User: An arginine sits near a cluster of asparagines on this target, a ribonuclease HI family protein from Aquabacterium sp. How does a minibinder meet that site?

Target sequence: MTARPTPPSEAWVIHCDGGAHPNPGKMGLGYVATAPDGQTHRHACTLPGTGCNNEAEFQAAIHAMQFAQQQGATSVHLFSDNSIVVEQLSNRVCAPIQRLAGLIDAARTVQATFECVTWTWVPRHRNGEADALARQALGLPAKASVCPGKIRRKQQKVHRP

Starting binder sequence: QTFKGFDYEIYKVEEEDDDYYFYLNVRRKGGKVKPIKLEPERFKNIFDAFDRAEYTIQKLAAQ

Folding the sequences together gives this model.
């Protein structure tokens, strides 16, 4: 393998996002997948059961990769605004986050069917279409949020559930 | 709580308008406490906050 890095012309480019609303609660996911020929596919769905934001994020990754697999993709470039997703799926030797281990293992299994997978972190405001699809699945308004600074009122220690 | 040679605690901080976020106090045993704010929108749920704490400590342990 003396070739320079493979250009993305043969790869699918996918942005994915998931969320639970309320959190924890009903989960939804969305992804935007762009084929090498430039055709764009948009998907939104709800997930069975209830869970947390991080679970929904990993489910979105799994569903997005399964879609690409069904399309015959061999190379995928994936984007997420969740750094846990990016780290856990781009670093094959890192220990799984304990609560998410089953989803991480499932995602890694799907990932192994591709010849090439890359994950890139993006800031939330640059993942807006996938976020809007995830919110659409849950019947929520699709929009970016801006949070101004707030005064701290009260703090308390919490215990692991 | 203890993970990979660190002691840590998670605090919920309530703000105006019924908003809140979590922060993580972490230290190596015998070291100074280092506070780390966990992003409010991503970690409004206690389970997500503990996921983030575990991720954060794994990164610290690898340094």
């Amino acid at each position: 393998m003396t070739a320079r890095p493979t250009p993305p012309s043969e790869a699918w480019v996918i942005h994915c996002d998931g969320g639970a609303h309320p959190n924890p609660g009903k989960m939804g996911l969305g992804y935007v997948a762009t084929a090498p020929d430039g055709q764009t596919h948009r998907h939104a769905c709800t997930l069975p059961g209830t869970g947390c934001n991080n679970e929904a994020e990993f489910q979105a990754a799994i569903h997005a990769m399964q879609f690409a697999q069904q399309q015959g993709a061999t190379s995928v470039h994936l984007f997420s605004d969740n750094s846990i997703v990016v780290e856990q799926l781009s670093n094959r030797v890192c220990a799984p986050i304990q609560r998410l281990a089953g989803l991480i293992d499932a995602a890694r299994t799907v990932q192994a069917t591709f010849e090439c997978v890359t994950w890139t972190w993006v800031p939330r405001h640059r993942n807006g279409e996938a976020d809007a699809l995830a919110r659409q699945a849950l019947g929520l308004p699709a929009k970016a949020s801006v949070c101004p600074g707030k005064i701290r009122r009260k703090q308390q220690k919490v215990h692991r559930p | 709580q203890t993970f990979k040679g660190f002691d840590y605690e998670i605090y919920k901080v309530e703000e105006e308008d019924d908003d809140y976020y979590f922060y993580l106090n972490v230290r190596r045993k015998g070291g100074k406490v280092k506070p780390i704010k966990l992003e409010p929108e991503r970690f409004k749920n206690i389970f997500d906050a503990f996921d983030r704490a575990e991720y954060t400590i794994q990164k610290l342990a690898a340094q």

Advisor: The binder's helix offers D48 and D51 to that arginine, the target's R99, and a loop reaches target N23 and C52. The binder's second strand pairs with the target's basic C-terminal tail. Every structure and binding effect here is a model's presumably reasonable guess, not a measurement.

User: Each step changes the incumbent, the best binder so far. What does Q58N do?

Advisor: Predicted affinity is lower. Q58, on the binder's helix, only grazes target Q88, A95, P96 and I97, and the shorter asparagine grazes just A95 and I97. Binder F43 gains packing on target N23, N53 and L140, so the contacts offer no clear explanation. The starting design stays.

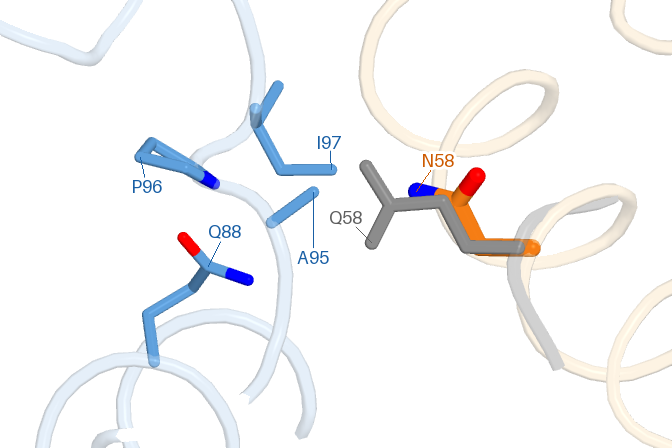
Q58N beside target Q88 and A95 to I97, with the old side chain gray, the new one orange and target residues blue. In every panel, a dashed line is a polar contact in that particular model; the discussion ignores those that don't recur across predictions.

User: And D48Y, on the same helix?

Advisor: Predicted affinity is much lower, and the change is dropped. The aspartate hydrogen-bonds to target N23 and N54 and to the backbone of N53 and N54, while forming a salt bridge with R99. With tyrosine, the binder has no reliable placement. A bulky, neutral ring probably cannot replace a compact carboxylate in this polar network.

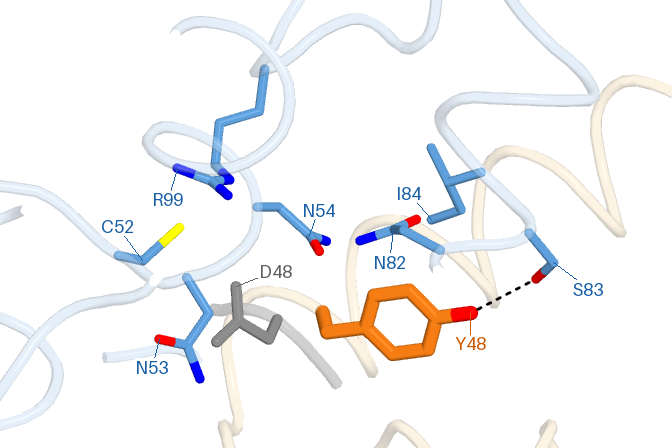
D48Y near target N53, N54 and R99.

User: How about Y11F+D17Y+E54K?

Advisor: The combination has much lower predicted affinity and no dependable docking, so it is discarded. In the incumbent, strand residue Y11 lies against target Q156 and K157, loop residue D17 brushes K150, and helix residue E54 contacts I97 and hydrogen-bonds to the Q98 backbone. Trading two acids away and adding a lysine may suit this basic surface poorly, but no single change can be blamed.

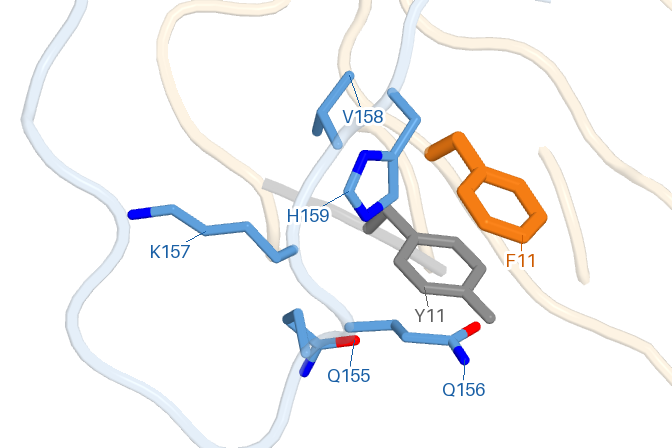
Y11F alongside target Q155 to H159.

User: What about D17W alone?

Advisor: It gives lower predicted affinity and is not kept. The binder's loop exchanges a faint contact with target K150 for tryptophan packing on P148. Perhaps an acid near the lysine-rich tail is worth more than that hydrophobic contact.

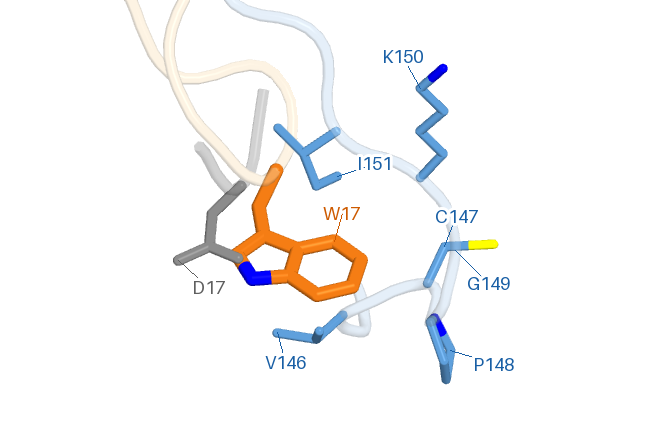
D17W beside target V146 to I151.

User: What happens with Y23E, on the binder's third strand?

Advisor: Predicted affinity is higher, making this the incumbent. The tyrosine packs against and hydrogen-bonds to target Q155, whereas glutamate forms a salt bridge with R152. Charge complementarity plausibly helps, though other contacts shift too: binder R42 gains a salt bridge with the target's D17 and binder Y55 reaches S83, while binder E16 and E54 lose some packing.

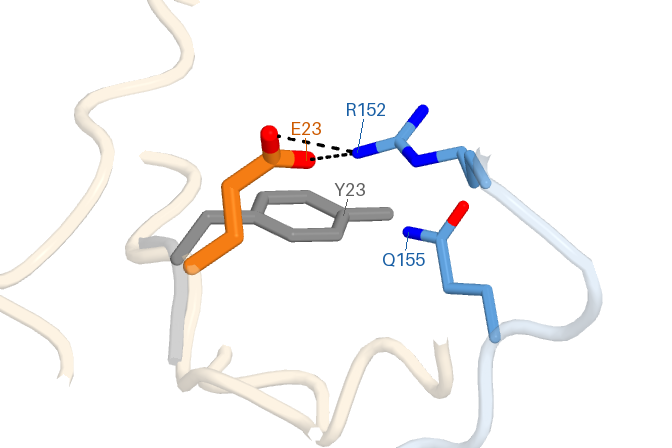
Y23E with target R152 and Q155.

User: How does E15Y+N45S fare?

Advisor: The pair has higher predicted affinity, and both changes carry forward. On the binder's strand, tyrosine keeps the glutamate's packing on target K150 and adds R152. In the loop before the helix, serine gives up the asparagine's hydrogen bond to the target N23 backbone but touches P24 as well as N23 and C52. Binder E16 also gains backbone pairing with target I151, and binder D17 a salt bridge with K150. This step cannot divide the credit.

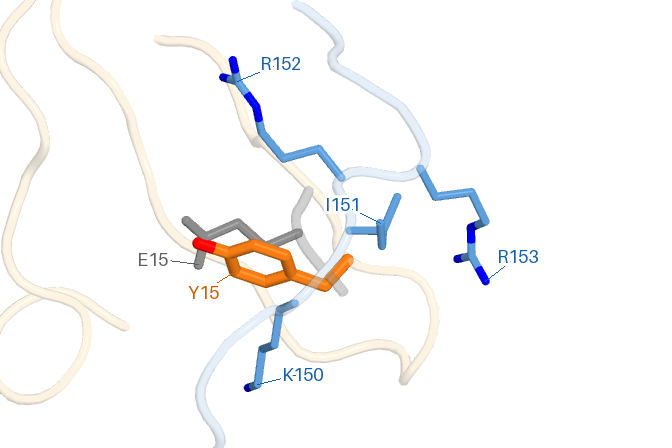
E15Y next to target K150 to R153.

User: And E39D+R52M+Y55F?

Advisor: Predicted affinity is higher, and all three join the incumbent. Binder loop residue E39 has no stable partner, but aspartate there forms a salt bridge with target R124. On the helix, methionine loses the arginine's hydrogen bond to target S83 while still resting on I84. Phenylalanine keeps the tyrosine's contacts with S83, I84 and E87 and adds I97. Nonpolar side chains plausibly suit those isoleucines, though the new charge pair could matter as much.

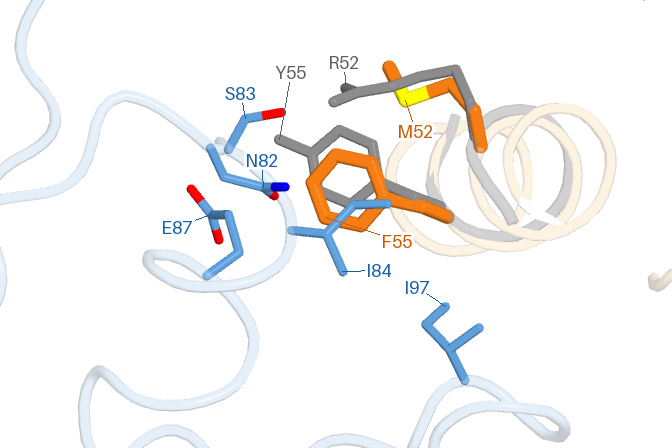
Y55F and R52M near target S83, I84, E87 and I97.

User: What does Q58N do on this background?

Advisor: Predicted affinity is about the same, so Q58 stays. Shortening it again removes glancing contacts with target Q88 and P96. The position looks peripheral, and its earlier penalty seems to depend on the surrounding design.

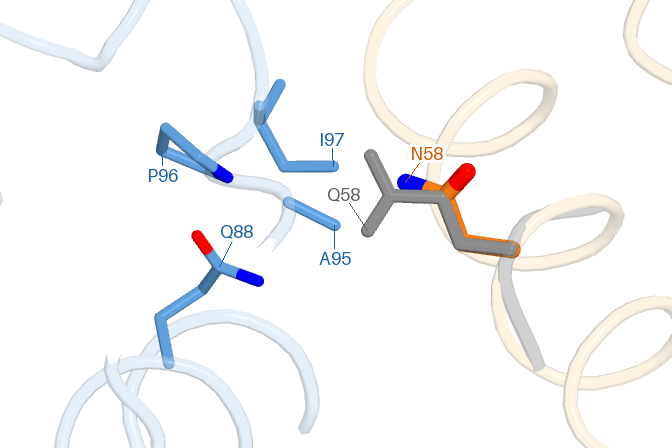
Q58N near target Q88, A95, P96 and I97.

User: What comes of R42E+I46E+E54L?

Advisor: The result is lower predicted affinity, and the incumbent stands. Binder loop residue R42 forms salt bridges with target E57 and D81, despite lying near R124. Glutamate reverses this, pairing with R124 but facing the like charge of E57. On the helix, E46 keeps the isoleucine's contacts but puts a charge against nonpolar target V158 and P161, and L54 loses the hydrogen bond to the Q98 backbone. Binder Y8 also loses its bond to target R160. Any of these could contribute.

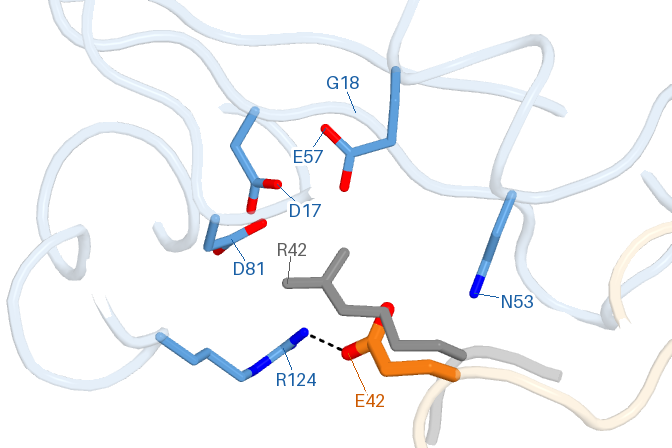
R42E among target D17, E57, D81 and R124.

User: And Y15E+D19S+R42K?

Advisor: Lower predicted affinity rules this set out. Binder position 15 loses its packing on target R152, and serine at 19, on the third strand, gives up a salt bridge with K150. Lysine at 42 keeps the bridges to target E57 and D81 and adds the target's D17. The lost contacts with the tail are a possible cause, but the changes are not separated here.

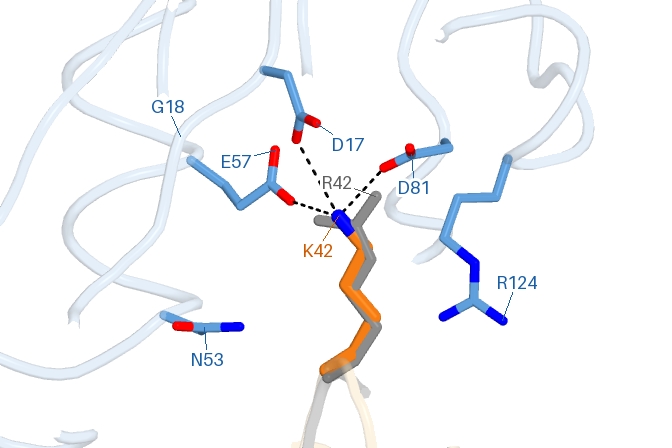
R42K with target D17, N53, E57, D81 and R124.

User: What about E16Q+D19Y+F47V?

Advisor: Predicted affinity is much lower, and none is retained. Binder Q16 still touches target I151 and R153 but lacks the glutamate's backbone pairing with I151. Y19 packs on target V146 and P148 in place of the K150 salt bridge, and binder D17 loses its bridge to K150 too. On the helix, valine touches the same target C52, R99 and P161 as phenylalanine. A weakened hold on the tail may contribute, as may the smaller side chain.

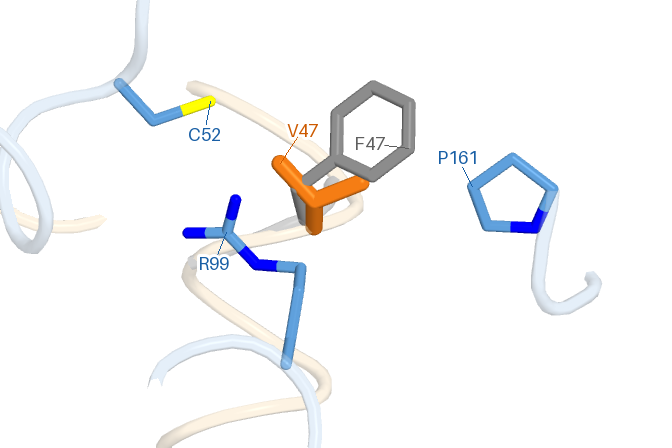
F47V beside target C52, R99 and P161.

User: Does the charge reversal E14K matter?

Advisor: It leaves predicted affinity essentially unchanged, so E14 remains. Lysine loses the packing and salt bridge with target K154 but preserves the backbone hydrogen bonds to R153 and K154. This strand position apparently works mainly through its backbone.

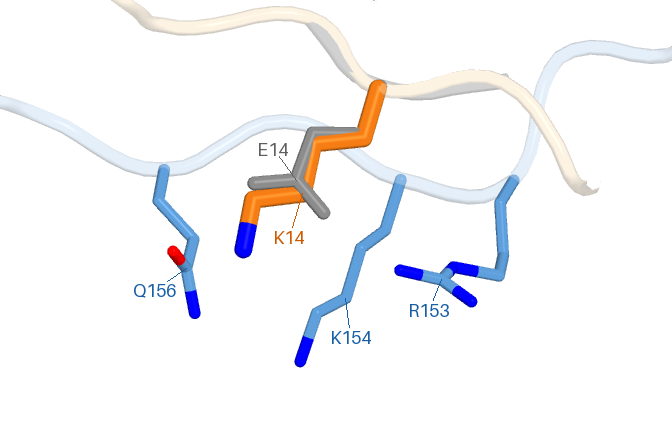
E14K near target R153, K154 and Q156.

User: What does Y15E do by itself?

Advisor: Predicted affinity is about level, and Y15 stays. Glutamate keeps the contact with target K150 and loses R152, while binder F50 picks up V158. The ring therefore seems dispensable on this background. That points toward N45S in the earlier gain, and toward D19S or R42K in the earlier loss, without isolating any of them.

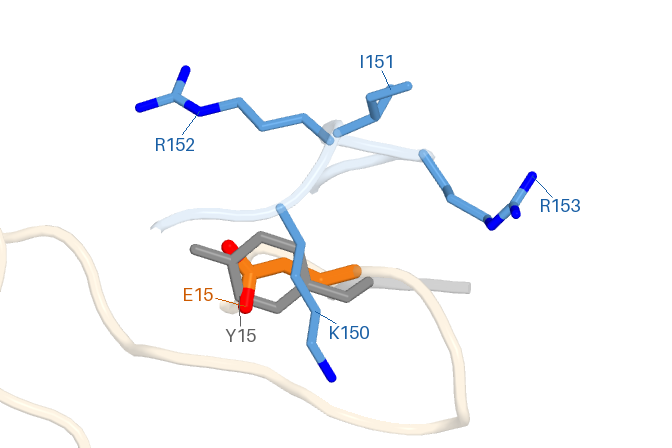
Y15E alongside target K150 to R153.

User: How does V26I+F47N turn out?

Advisor: There is little difference in predicted affinity, and the incumbent holds. Binder position 26, on the third strand, has no lasting target contact with either side chain. N47 keeps target C52 and R99 but loses P161, while binder E14 gains a salt bridge with target R153. Position 47 apparently can do without an aromatic ring.

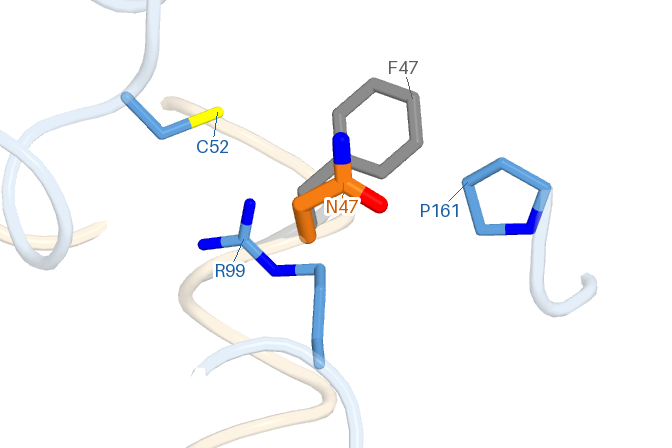
F47N with target C52, R99 and P161.

User: And K12M+F47V?

Advisor: This pair has much lower predicted affinity and is set aside. Binder M12 retains the lysine's backbone pairing with target Q156, and V47 keeps the phenylalanine's partners, but binder S45 loses target C52 and binder F50 loses P161. Both variants containing V47 fare badly and lose that C52 contact. Since asparagine is tolerated, small size alone is an unlikely cause. Valine's branched shape may sit poorly in the helix, though it is never tested alone.

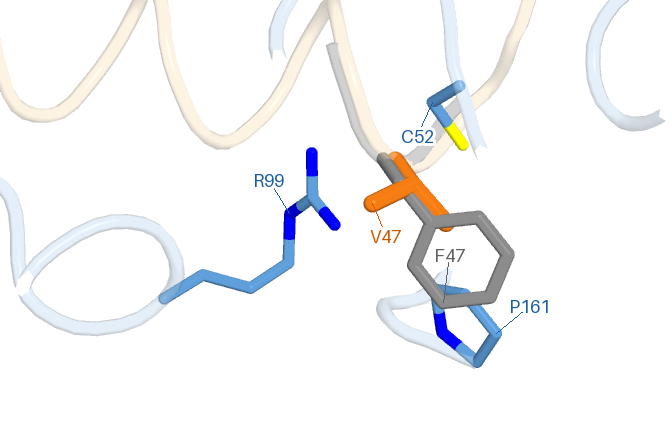
F47V near target C52, R99 and P161.

User: What does R42Y+D48Q+F50V do?

Advisor: Predicted affinity is much lower, with no trustworthy arrangement of the complex, so it is rejected. The binder gives up R42's positive charge beside target E57 and D81, D48's negative charge beside R99, and F50's ring against H159, R160 and P161. The result fits the earlier sensitivity at position 48, but all three changes may contribute.

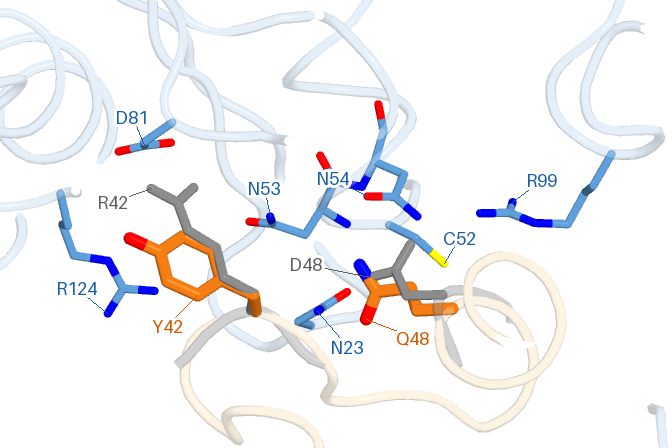
R42Y and D48Q laid onto the earlier design's pose, near target N23, N53, N54, D81, R99 and R124.

User: Which design is best overall?

Advisor: The incumbent carrying E15Y+Y23E+E39D+N45S+R52M+Y55F. Its predicted affinity is much higher than the starting design's, and its interface is modelled with confidence.

Final binder sequence: QTFKGFDYEIYKVEYEDDDYYFELNVRRKGGKVKPIKLDPERFKSIFDAFDMAEFTIQKLAAQ

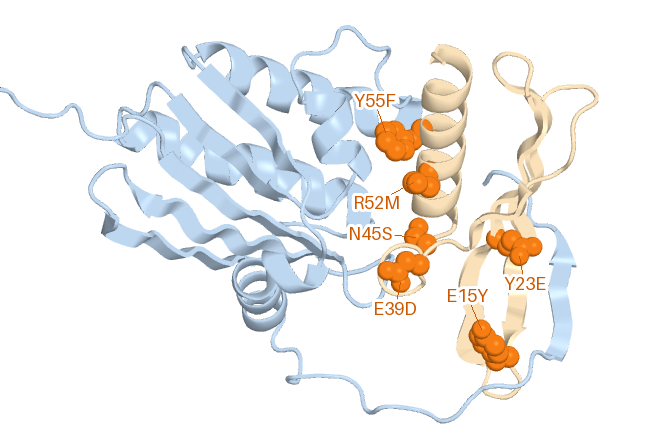
The whole final complex, with the target pale blue, the binder pale orange and side chains that differ from the start as orange spheres.

User: So what does this target want from a binder?

Advisor: The predictions favor aspartate at binder position 48, with D51 alongside, to engage target R99 and the neighboring asparagines. They also favor a strand whose positions 10, 12, 14 and 16 pair by backbone with the target's tail, and acids at 17, 19 and 23 near that basic stretch. Y23E is the only change that raises predicted affinity alone, although its salt bridge to R152 does not persist in the final model.

With support only from combined changes, the favored binder has serine at 45, nonpolar M52 and F55 against target I84, aspartate at 39 beside R124, and R42 facing E57 and D81. It retains I46 and F50 against the end of the tail, and E54 at the target's Q98 backbone. Binder positions 14 and 15 look tolerant, and 47 appears to accept phenylalanine or asparagine.

The predictions argue against a bulky ring at 48 or tryptophan at 17 and, less firmly, against valine at 47 or removing the acid at 19.